The target is a DUF6985 domain-containing protein from an unclassified Pseudophaeobacter.

Target sequence: MEFFFDRYFWQAQLQSEDWAAFTGGTAILLTFAPEGRDESPLRADERALADWVERNLAQQKPHVLAAIYQAYPDLRQQFFVDFDIEENIQDLPSLETMQDLVQVIDLIGVNVHQISNDGIPYVGYEFSCAWDEEHGLGVLMHRDRIVELGAADVAMTLWMVEEDLDADGS

Starting nanobody, numbered sequentially: QVQLVESGGGLVQPGGSLRLSCVASGFTYRFSVTNWFRQAPGKEREFVAGVYRFSGRTYYADSVKGRFTVSRDDAKNTVYLQMNSLKPEDTGVYYCKRSVVGHFFDLWGQGTQVTVSS

Predicted complex (target, then binder):
């Protein structure tokens, strides 16, 4: 995969048929190390972390979607509590399946953190979402485990990665 | 290439009305926020009003409630600010800002001048 420098970040475009419904069929924007790295070109070991993510987007997808789906009823309820729903305001739907998440989230990008455990990088998924158009949705992962789910900045936050690694005792 | 262009500013007497437009070109995200800000000379940029693209909810600074209305035309990718009962303190450069989640998608327009004077 080919990296380019965009003002602040080293980035690449990925194609994923598995994620296509959530991106509108466009390429996914992958960002390497959104925090805590200088502008130097990626080393071979850093490229290998990004290559792992490219190979594993499909494997991670059901874990990411399951976590979001499980959280959605509470996020939906909080949306109604936080905002009086007026005439002409579109309601959030109740969802029957994980696949119905296409109605309420868009995958915006994927962050590959420079920190790994057992050769596997931490990965942050960034979404825009219907219930919080300002702050969005982020899912931070390691392998198949959800480290944190919250606003989109969770997906790029290095201190959360560092805390999870320390708690694991590596 | 994504751009925001404001228009509709001008000189108006106190009590008058203006309608500002914020037109976006390029990519459009279905879950995004458009906010209006204004800046008077020598002052900080201040929030005026906003609208959420998906929900359609609008929200306003206290100083403009009841006088200003945000609306949109999704087919034209345009957000409007209808300004009624204008006062001299409404004078300033008005900017639209379109925010989409992610570290790359905060967009500002170049601004349009509004001057309220007799």
């Amino acid at each position: 995969m080919e990296f380019f420098f965009d003002r602040y970040f080293w980035q690449a475009q990925l194609q994923s048929e598995d994620w296509a419904a959530f991106t509108g069929g466009t390429a996914i924007l992958l960002t390497f190390a959104p925090e805590g790295r200088d502008e130097s070109p990626l080393r071979a070991d850093e490229r290998a972390l990004a290559d792992w993510v490219e190979r594993n987007l499909a494997q991670q997808k059901p874990h990411v979607l399951a976590a979001i789906y499980q959280a959605y009823p509470d996020l939906r309820q909080q949306f109604f509590v936080d905002f009086d729903i007026e005439e002409n305001i579109q309601d959030l739907p109740s969802l029957e399946t994980m696949q119905d998440l296409v109605q309420v989230i868009d995958l915006i990008g994927v962050n590959v953190h420079q920190i790994s455990n057992d050769g596997i990088p931490y990965v942050g998924y960034e979404f825009s979402c219907a219930w919080d158009e300002e702050h969005g949705l982020g899912v931070l992962m390691h392998r198949d485990r959800i480290v944190e789910l919250g606003a989109a900045d969770v997906a790029m936050t290095l201190w959360m990665v560092e805390e999870d690694l320390d708690a694991d005792g590596s | 290439q994504v751009q925001l262009v404001e228009s509709g500013g001008g000189l108006v007497q106190p009590g008058g009305s203006l309608r500002l437009s914020c037109v976006a070109s390029g990519f459009t995200y279905r879950f995004s926020v458009t906010n209006w800000f204004r800046q008077a000379p020598g002052k900080e940029r201040e929030f005026v009003a906003g609208v959420y693209r998906f929900s359609g909810r609008t929200y306003y600074a206290d100083s403009v409630k009841g006088r200003f209305t945000v609306s949109r035309d999704d087919a034209k990718n345009t957000v409007y600010l209808q300004m009624n009962s204008l006062k001299p303190e409404d004078t300033g450069v008005y900017y639209c800002k379109r925010s989409v989640v992610g570290h790359f998608f905060d967009l500002w327009g170049q601004g349009t001048q509004v001057t309220v004077s007799s």

Every structure and outcome here is a computed prediction, and none has been measured.

The first mutant is F31L+S32K+F54N+F104L. In the binder's CDR1, Phe31 lies against target residues 104–106 and 128–130, and the Ser32 backbone hydrogen-bonds to target Glu133. Phe54 in CDR2 touches the target's Gln90, Leu92, Ala130 and Glu133, and Phe104 in CDR3 its Gln11 and Leu29. Swap these in and the nanobody ends up a much weaker predicted binder, with no reliable placement on the target. Losing so much aromatic surface may be responsible.

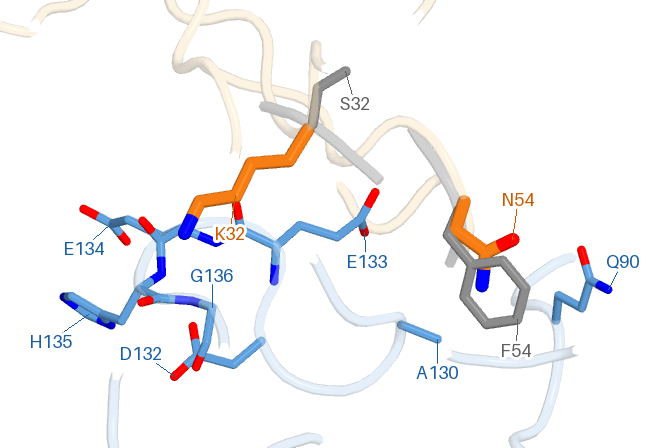
F54N and S32K overlaid near target Ala130 and Glu133, with old side chains gray, new ones orange and target residues blue. These views use one predicted model apiece and draw its polar contacts as dashes; the text follows the consensus of the predictions, so the two can differ.

In Y29R+Y52F+F54K+F105W, binder Phe54 changes again, along with Tyr29 and Phe105, which rest on target Ile108, and Tyr52, which grazes target Glu133 and Glu134. Carrying these substitutions, the binder is probably far weaker than the starting design. No dependable pose emerges, perhaps because charged side chains replace rings on partly nonpolar surfaces.

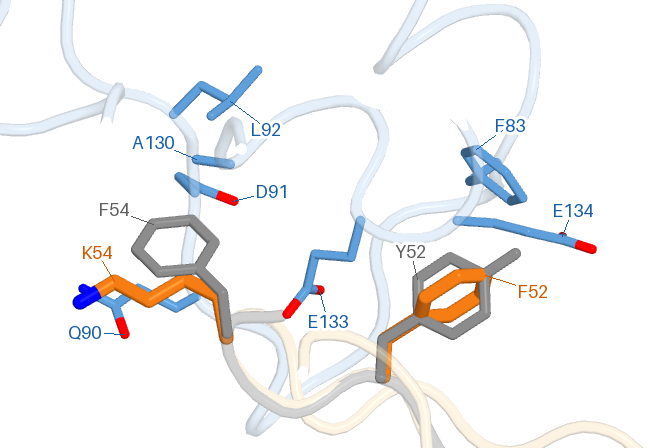
F54K and Y52F overlaid near target Leu92, Glu133 and Glu134.

V33N+F54I+R57V+G102Y alters binder Phe54 together with Val33, which meets target Glu133 and Glu134, Arg57, which lies on target Phe83, and Gly102, which brushes target Glu126. The interface after these changes is plausibly less stable, and its geometry is uncertain. Isoleucine keeps position 54 hydrophobic, but a branched chain may be a poor stand-in for a flat ring.

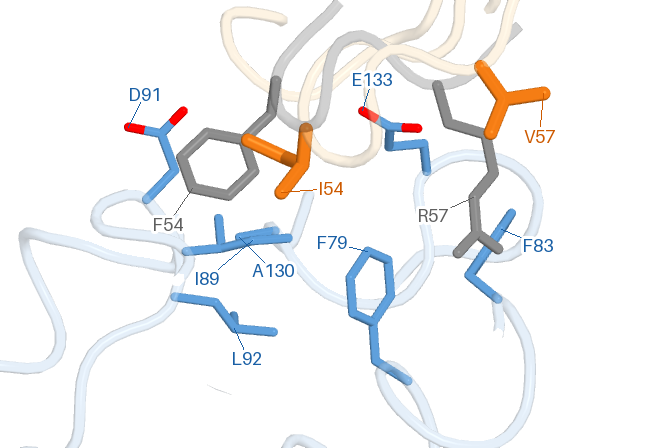
F54I and R57V near target Phe83, Leu92 and Ala130.

Y29F+Y52W+S55G+V101A revisits binder Tyr29 and Tyr52. It also changes Ser55, lightly touching target residues 88–90 and Glu133, and Val101, set against target His135, Gly136 and Ala152. Bearing these substitutions, the binder is predicted to bind much less strongly. With no trustworthy pose, contacts cannot explain why such mostly conservative changes cost so much.

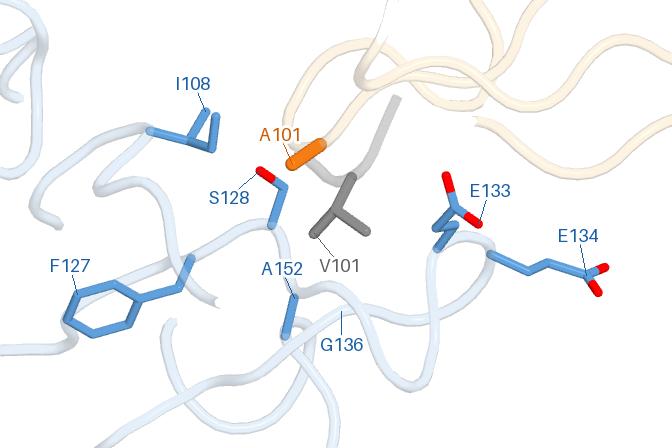
V101A overlaid near target Ser128, Gly136 and Ala152.

R30A+V33R+F54N+G102K adds binder Arg30 to positions already sampled. This arginine forms a salt bridge with target Asp106 and hydrogen-bonds to the backbone of target Val102 and Ile105. Swap in this set and predicted binding falls steeply, leaving no convincing pose. Alanine can make none of those polar interactions, though losing the ring at 54 may matter as much.

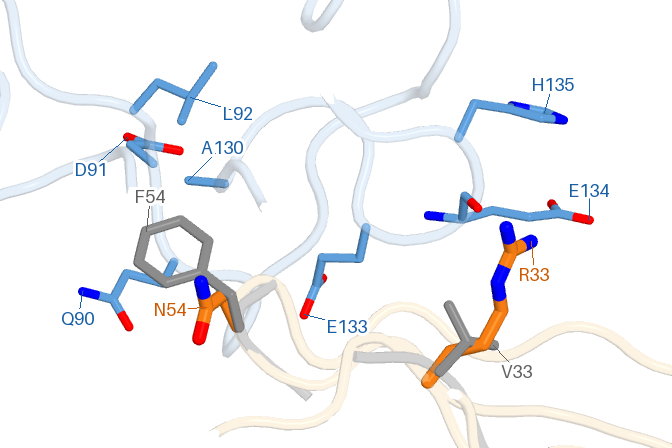
F54N and V33R overlaid near target Ala130, Glu133 and Glu134.

Y29H+R30H+R57S+H103K replaces the binder residues facing target Ile108, Asp106 and Phe83, plus His103, which touches target Phe9 and hydrogen-bonds to target Thr31 and Glu126. This mutant is probably a far weaker binder than the starting design, and it cannot be placed with confidence. Histidine, shorter and mostly neutral, is unlikely to reproduce the salt bridge of Arg30.

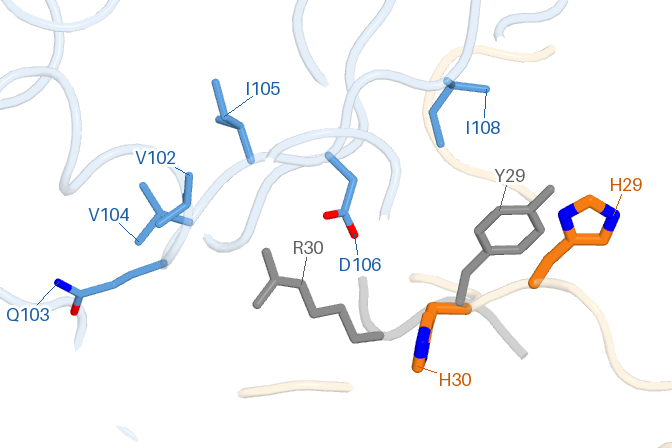
R30H and Y29H overlaid near target Asp106 and Ile108.

V33Y+R57M+V101S+F105W changes the binder side chains that meet, respectively, the target's Glu133 and Glu134, Phe83, His135 and its neighbors, and Ile108. The resulting interface is plausibly more stable, and this mutant becomes the best design so far, with all four substitutions carried forward.

Binder Tyr33 lies against the same glutamates and Met57 stays on target Phe83. Ser101 keeps only target His135, Trp105 makes no lasting contact, and Ser32 loses its backbone hydrogen bond. The gain may come from tyrosine's broader face or from methionine's pliable, nonpolar fit against a ring, but neither is tested alone.

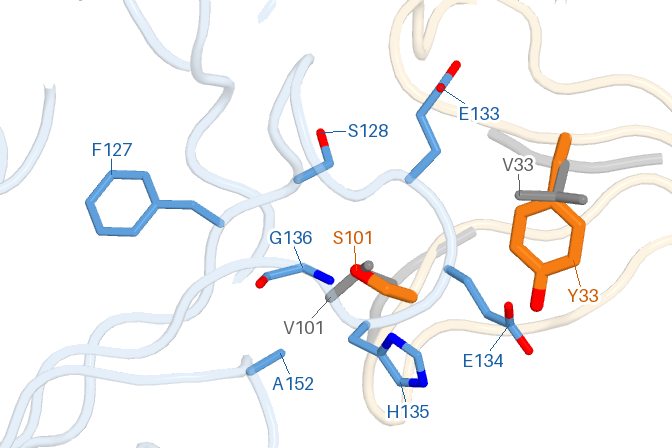
V101S and V33Y near target Glu133, Glu134 and His135.

Y29I+Y33R+F54Q+S101G replaces the binder rings on target Ile108, the glutamate pair and Ala130, and trims the serine beside target His135. With these substitutions, the binder is expected to bind much less strongly than the best design so far. No credible pose is found. Arginine might seem a natural partner for glutamates, but any attraction apparently fails to offset the other changes.

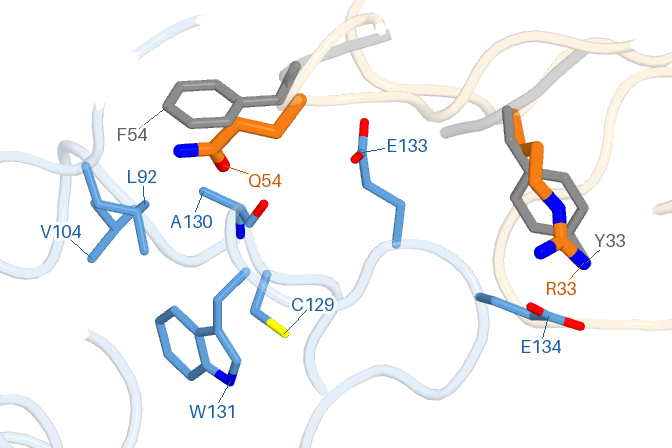
F54Q and Y33R overlaid near target Ala130, Glu133 and Glu134.

Y52F+R53Y+F54Y+S101A centers on CDR2. At this stage binder Tyr52 touches target Glu133 and hydrogen-bonds to Glu134, while Arg53 and Phe54 bond to that same Glu133 through their backbones. Binder Ser101 rests on target His135. Swap these in and the nanobody ends up a stronger predicted binder, making this the best design so far and the parent of the next mutant.

Binder Phe52 gives up its hydrogen bond but lies against both glutamates. Tyr53 and Tyr54 keep the backbone bonds, Tyr54 still covers target Gln90 and Ala130, and Ala101 stays on target His135. Binder Ser55 gains a hydrogen bond to target Glu133. A better-seated CDR2 is a reasonable inference, though no single substitution can be credited.

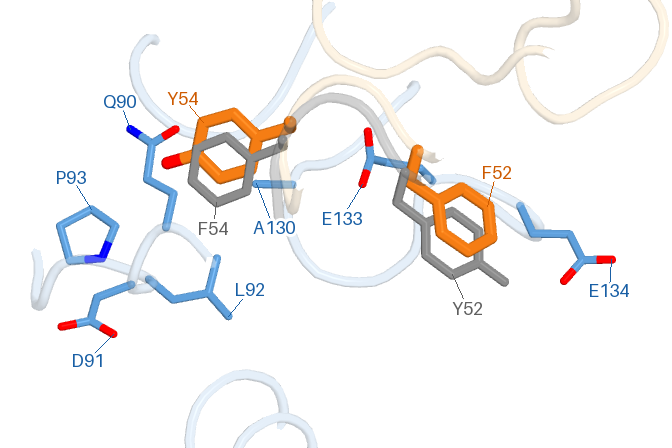
F54Y and Y52F near target Gln90, Ala130, Glu133 and Glu134.

Y29I+Y54D+S55A+F104L alters binder Tyr29 on target Ile108, and Tyr54 and Ser55 at target Glu133. It also replaces Phe104, which now spreads across target residues 29–31, 108–110 and Glu126. Carrying these changes, the binder is probably far weaker than the best design so far, and its position is unresolved. Aspartate brings negative charge toward a glutamate, alanine lacks serine's hydroxyl, and leucine offers less surface than phenylalanine; any could contribute.

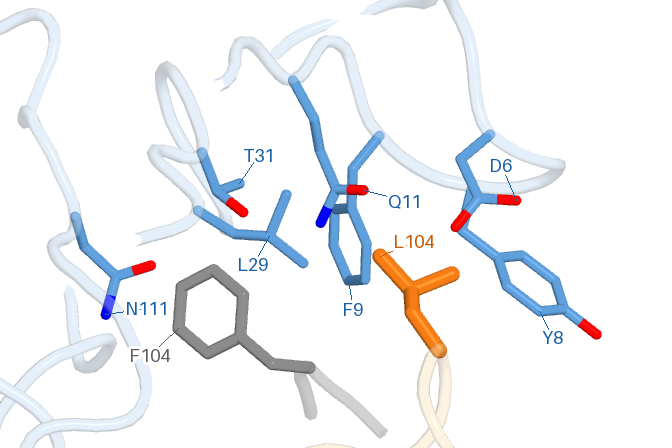
F104L overlaid near target Phe9, Leu29 and Thr31.

Y54T+S55D+V100I+G102Q changes the same CDR2 pair, plus binder Val100 on target Ile108 and Gly102, which skims target Glu126 and Ala152. The interface afterward is plausibly less stable.

The binder shifts. Its Thr54 touches target Phe79 and hydrogen-bonds to Ala130 and Glu133, while its Asp55 moves to target Ile89 and Asp91. Ile100 stays on target Ile108, and Gln102 pairs backbones with target Glu134. Meanwhile binder Arg30, Ala101 and His103 lose their packing on target Asp106, His135 and Phe9, respectively. The new hydrogen bonds seem not to repay that loss.

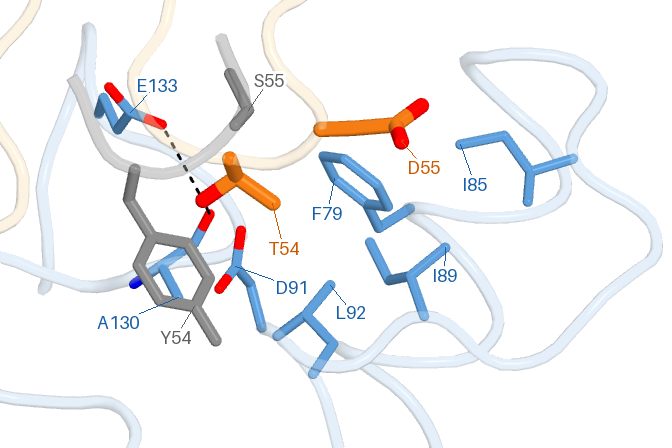
Y54T and S55D near target Phe79, Ile89, Asp91 and Glu133.

In R30Y+G56W+A101S+H103F, the binder's Arg30 starts on target Asp106, Gly56 has no regular partner, and Ala101 touches target His135. His103 contacts target Phe9 and Met156 and hydrogen-bonds to Thr31, Asn111 and Glu126. Bearing these substitutions, the binder is predicted to bind much less strongly.

It adopts a different pose, with Tyr30 on target Leu75, Ser101 bonded to the backbone of target Ala151, Phe103 on target His135, and Trp56 still unengaged. Arg30 and His103 probably help fix the original orientation through polar interactions that these rings cannot copy.

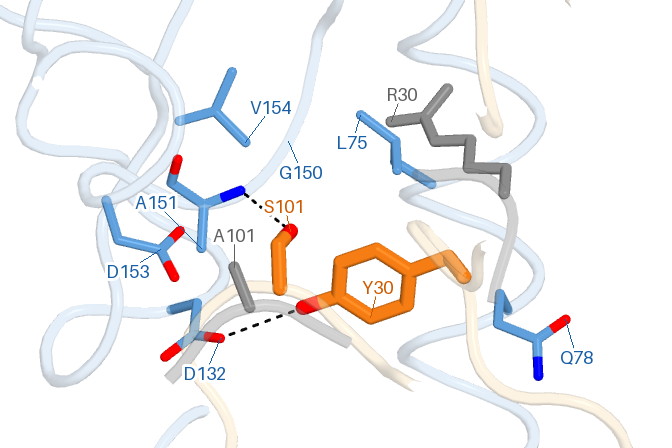
R30Y and A101S near target Leu75 and Ala151, with the old binder overlaid on the new pose.

F52E+Y54F+S55H+F104W changes three binder residues around target Glu133 and enlarges the CDR3 ring lying on the target's strands. Swap in this combination and the nanobody ends up a far weaker predicted binder.

Binder Glu52 sits close to the like charge of target Glu133, Phe54 loses target Gln90, and His55 turns to target Phe79 and Ala130. Trp104 touches only target Phe9, and its neighbor His103 loses its bonds to target Glu126. Charge repulsion and an oversized ring are both plausible causes.

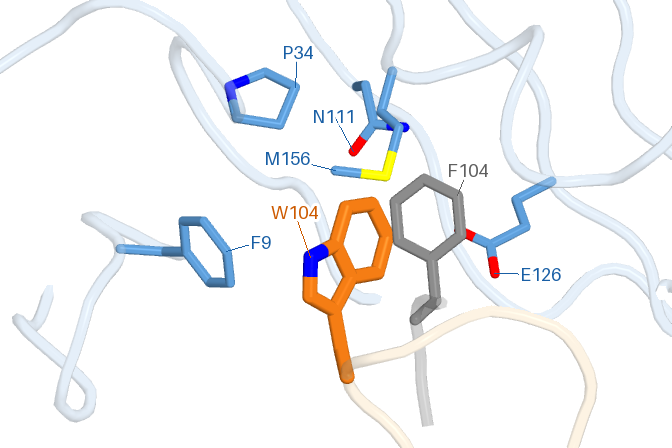
F104W near target Phe9, Asn111 and Glu126, with the old binder overlaid on the new pose.

Y33I+F52Y+Y54F+A101V replaces binder Tyr33 on the target's glutamate pair and restores the starting residues at 52, 54 and 101, which face target Glu134, Ala130 and His135. This mutant is probably a weaker binder than the best design so far.

Binder Ile33 keeps both glutamates, Tyr52 regains its bond to target Glu134, Phe54 adds target Leu92, and Val101 adds target Ser128, Gly136 and Ala152. However, binder Ser55 loses a hydrogen bond to target Glu133, and His103 its backbone bond to target Glu126. Those bonds may be worth more than the added packing.

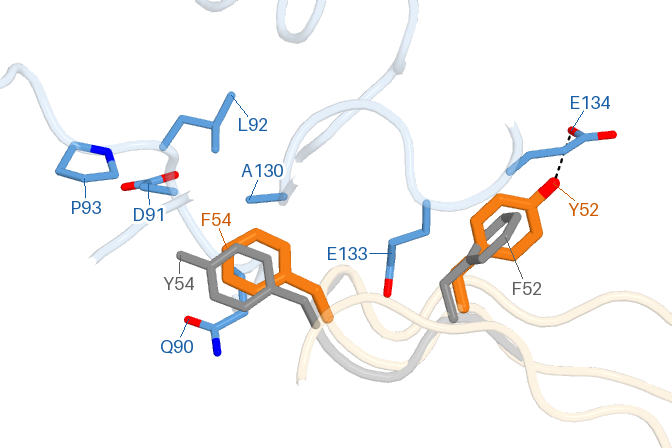
Y54F and F52Y near target Leu92, Glu133 and Glu134.

Y29A+Y33R+F52L+Y53F changes binder Tyr29 on target Ile108 and the rings at 33, 52 and 53 around target Glu133. The interface after these substitutions is plausibly far less stable, with no well-defined pose. The result again suggests that aromatic cover matters here, although the individual effects cannot be separated.

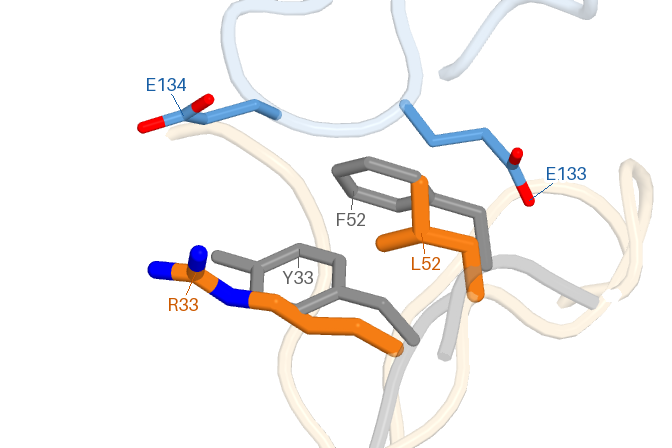
F52L and Y33R near target Glu133 and Glu134.

F52W+Y53E+S55D+G102S alters binder Phe52, Tyr53 and Ser55, all at target Glu133, and Gly102 near target Glu126. Bearing these substitutions, the binder is expected to bind much less strongly, and no reliable arrangement is found. Adding two carboxylates beside an acidic target loop is a likely reason, and the bulkier tryptophan may contribute.

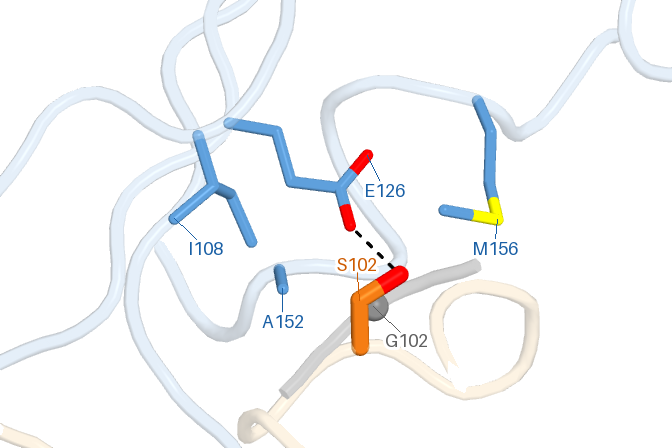
G102S near target Ile108, Glu126 and Ala152.

The best design overall is the starting nanobody with V33Y+Y52F+R53Y+F54Y+R57M+V101A+F105W. It is predicted to bind far more strongly than the start, with moderate confidence in the modelled interface.

Final sequence: QVQLVESGGGLVQPGGSLRLSCVASGFTYRFSYTNWFRQAPGKEREFVAGVFYYSGMTYYADSVKGRFTVSRDDAKNTVYLQMNSLKPEDTGVYYCKRSVAGHFWDLWGQGTQVTVSS

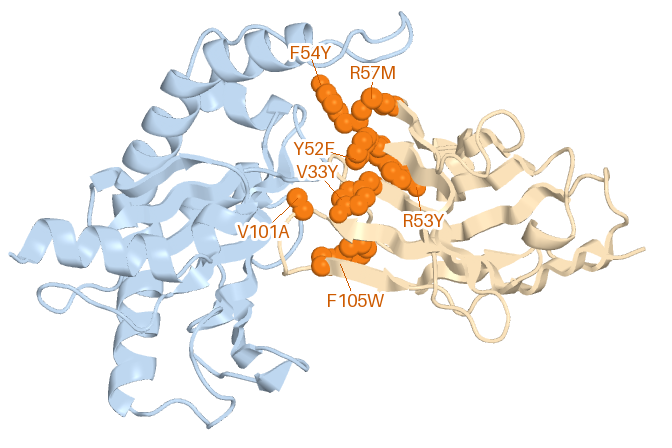
The final complex, with the target pale blue, the binder pale orange and side chains that differ from the start as orange spheres.

The predictions favor a binder that surrounds the target's Glu133–Glu134 loop with aromatic rings and neutral hydrogen-bond donors. That means tyrosine at binder positions 33, 53 and 54, phenylalanine at 52 and serine at 55, with the backbone of 53–55 bonding to target Glu133. Methionine at 57 suits target Phe83, and a small residue at 101 suffices beside target His135.

Elsewhere they favor keeping the original anchors. In CDR1, Tyr29 rests on target Ile108, Arg30 pairs with target Asp106, and Phe31 spans the neighboring strands. In CDR3, His103 bonds to target Thr31, Asn111 and Glu126, and Phe104 covers the adjacent sheet.

The predictions disfavor acidic residues at binder positions 52–55, a nonaromatic residue at 54, arginine at 33, and replacing Gly102 or any of the anchors. Since every mutant combines several substitutions, these preferences are inferred from recurring patterns and remain uncertain for any single position.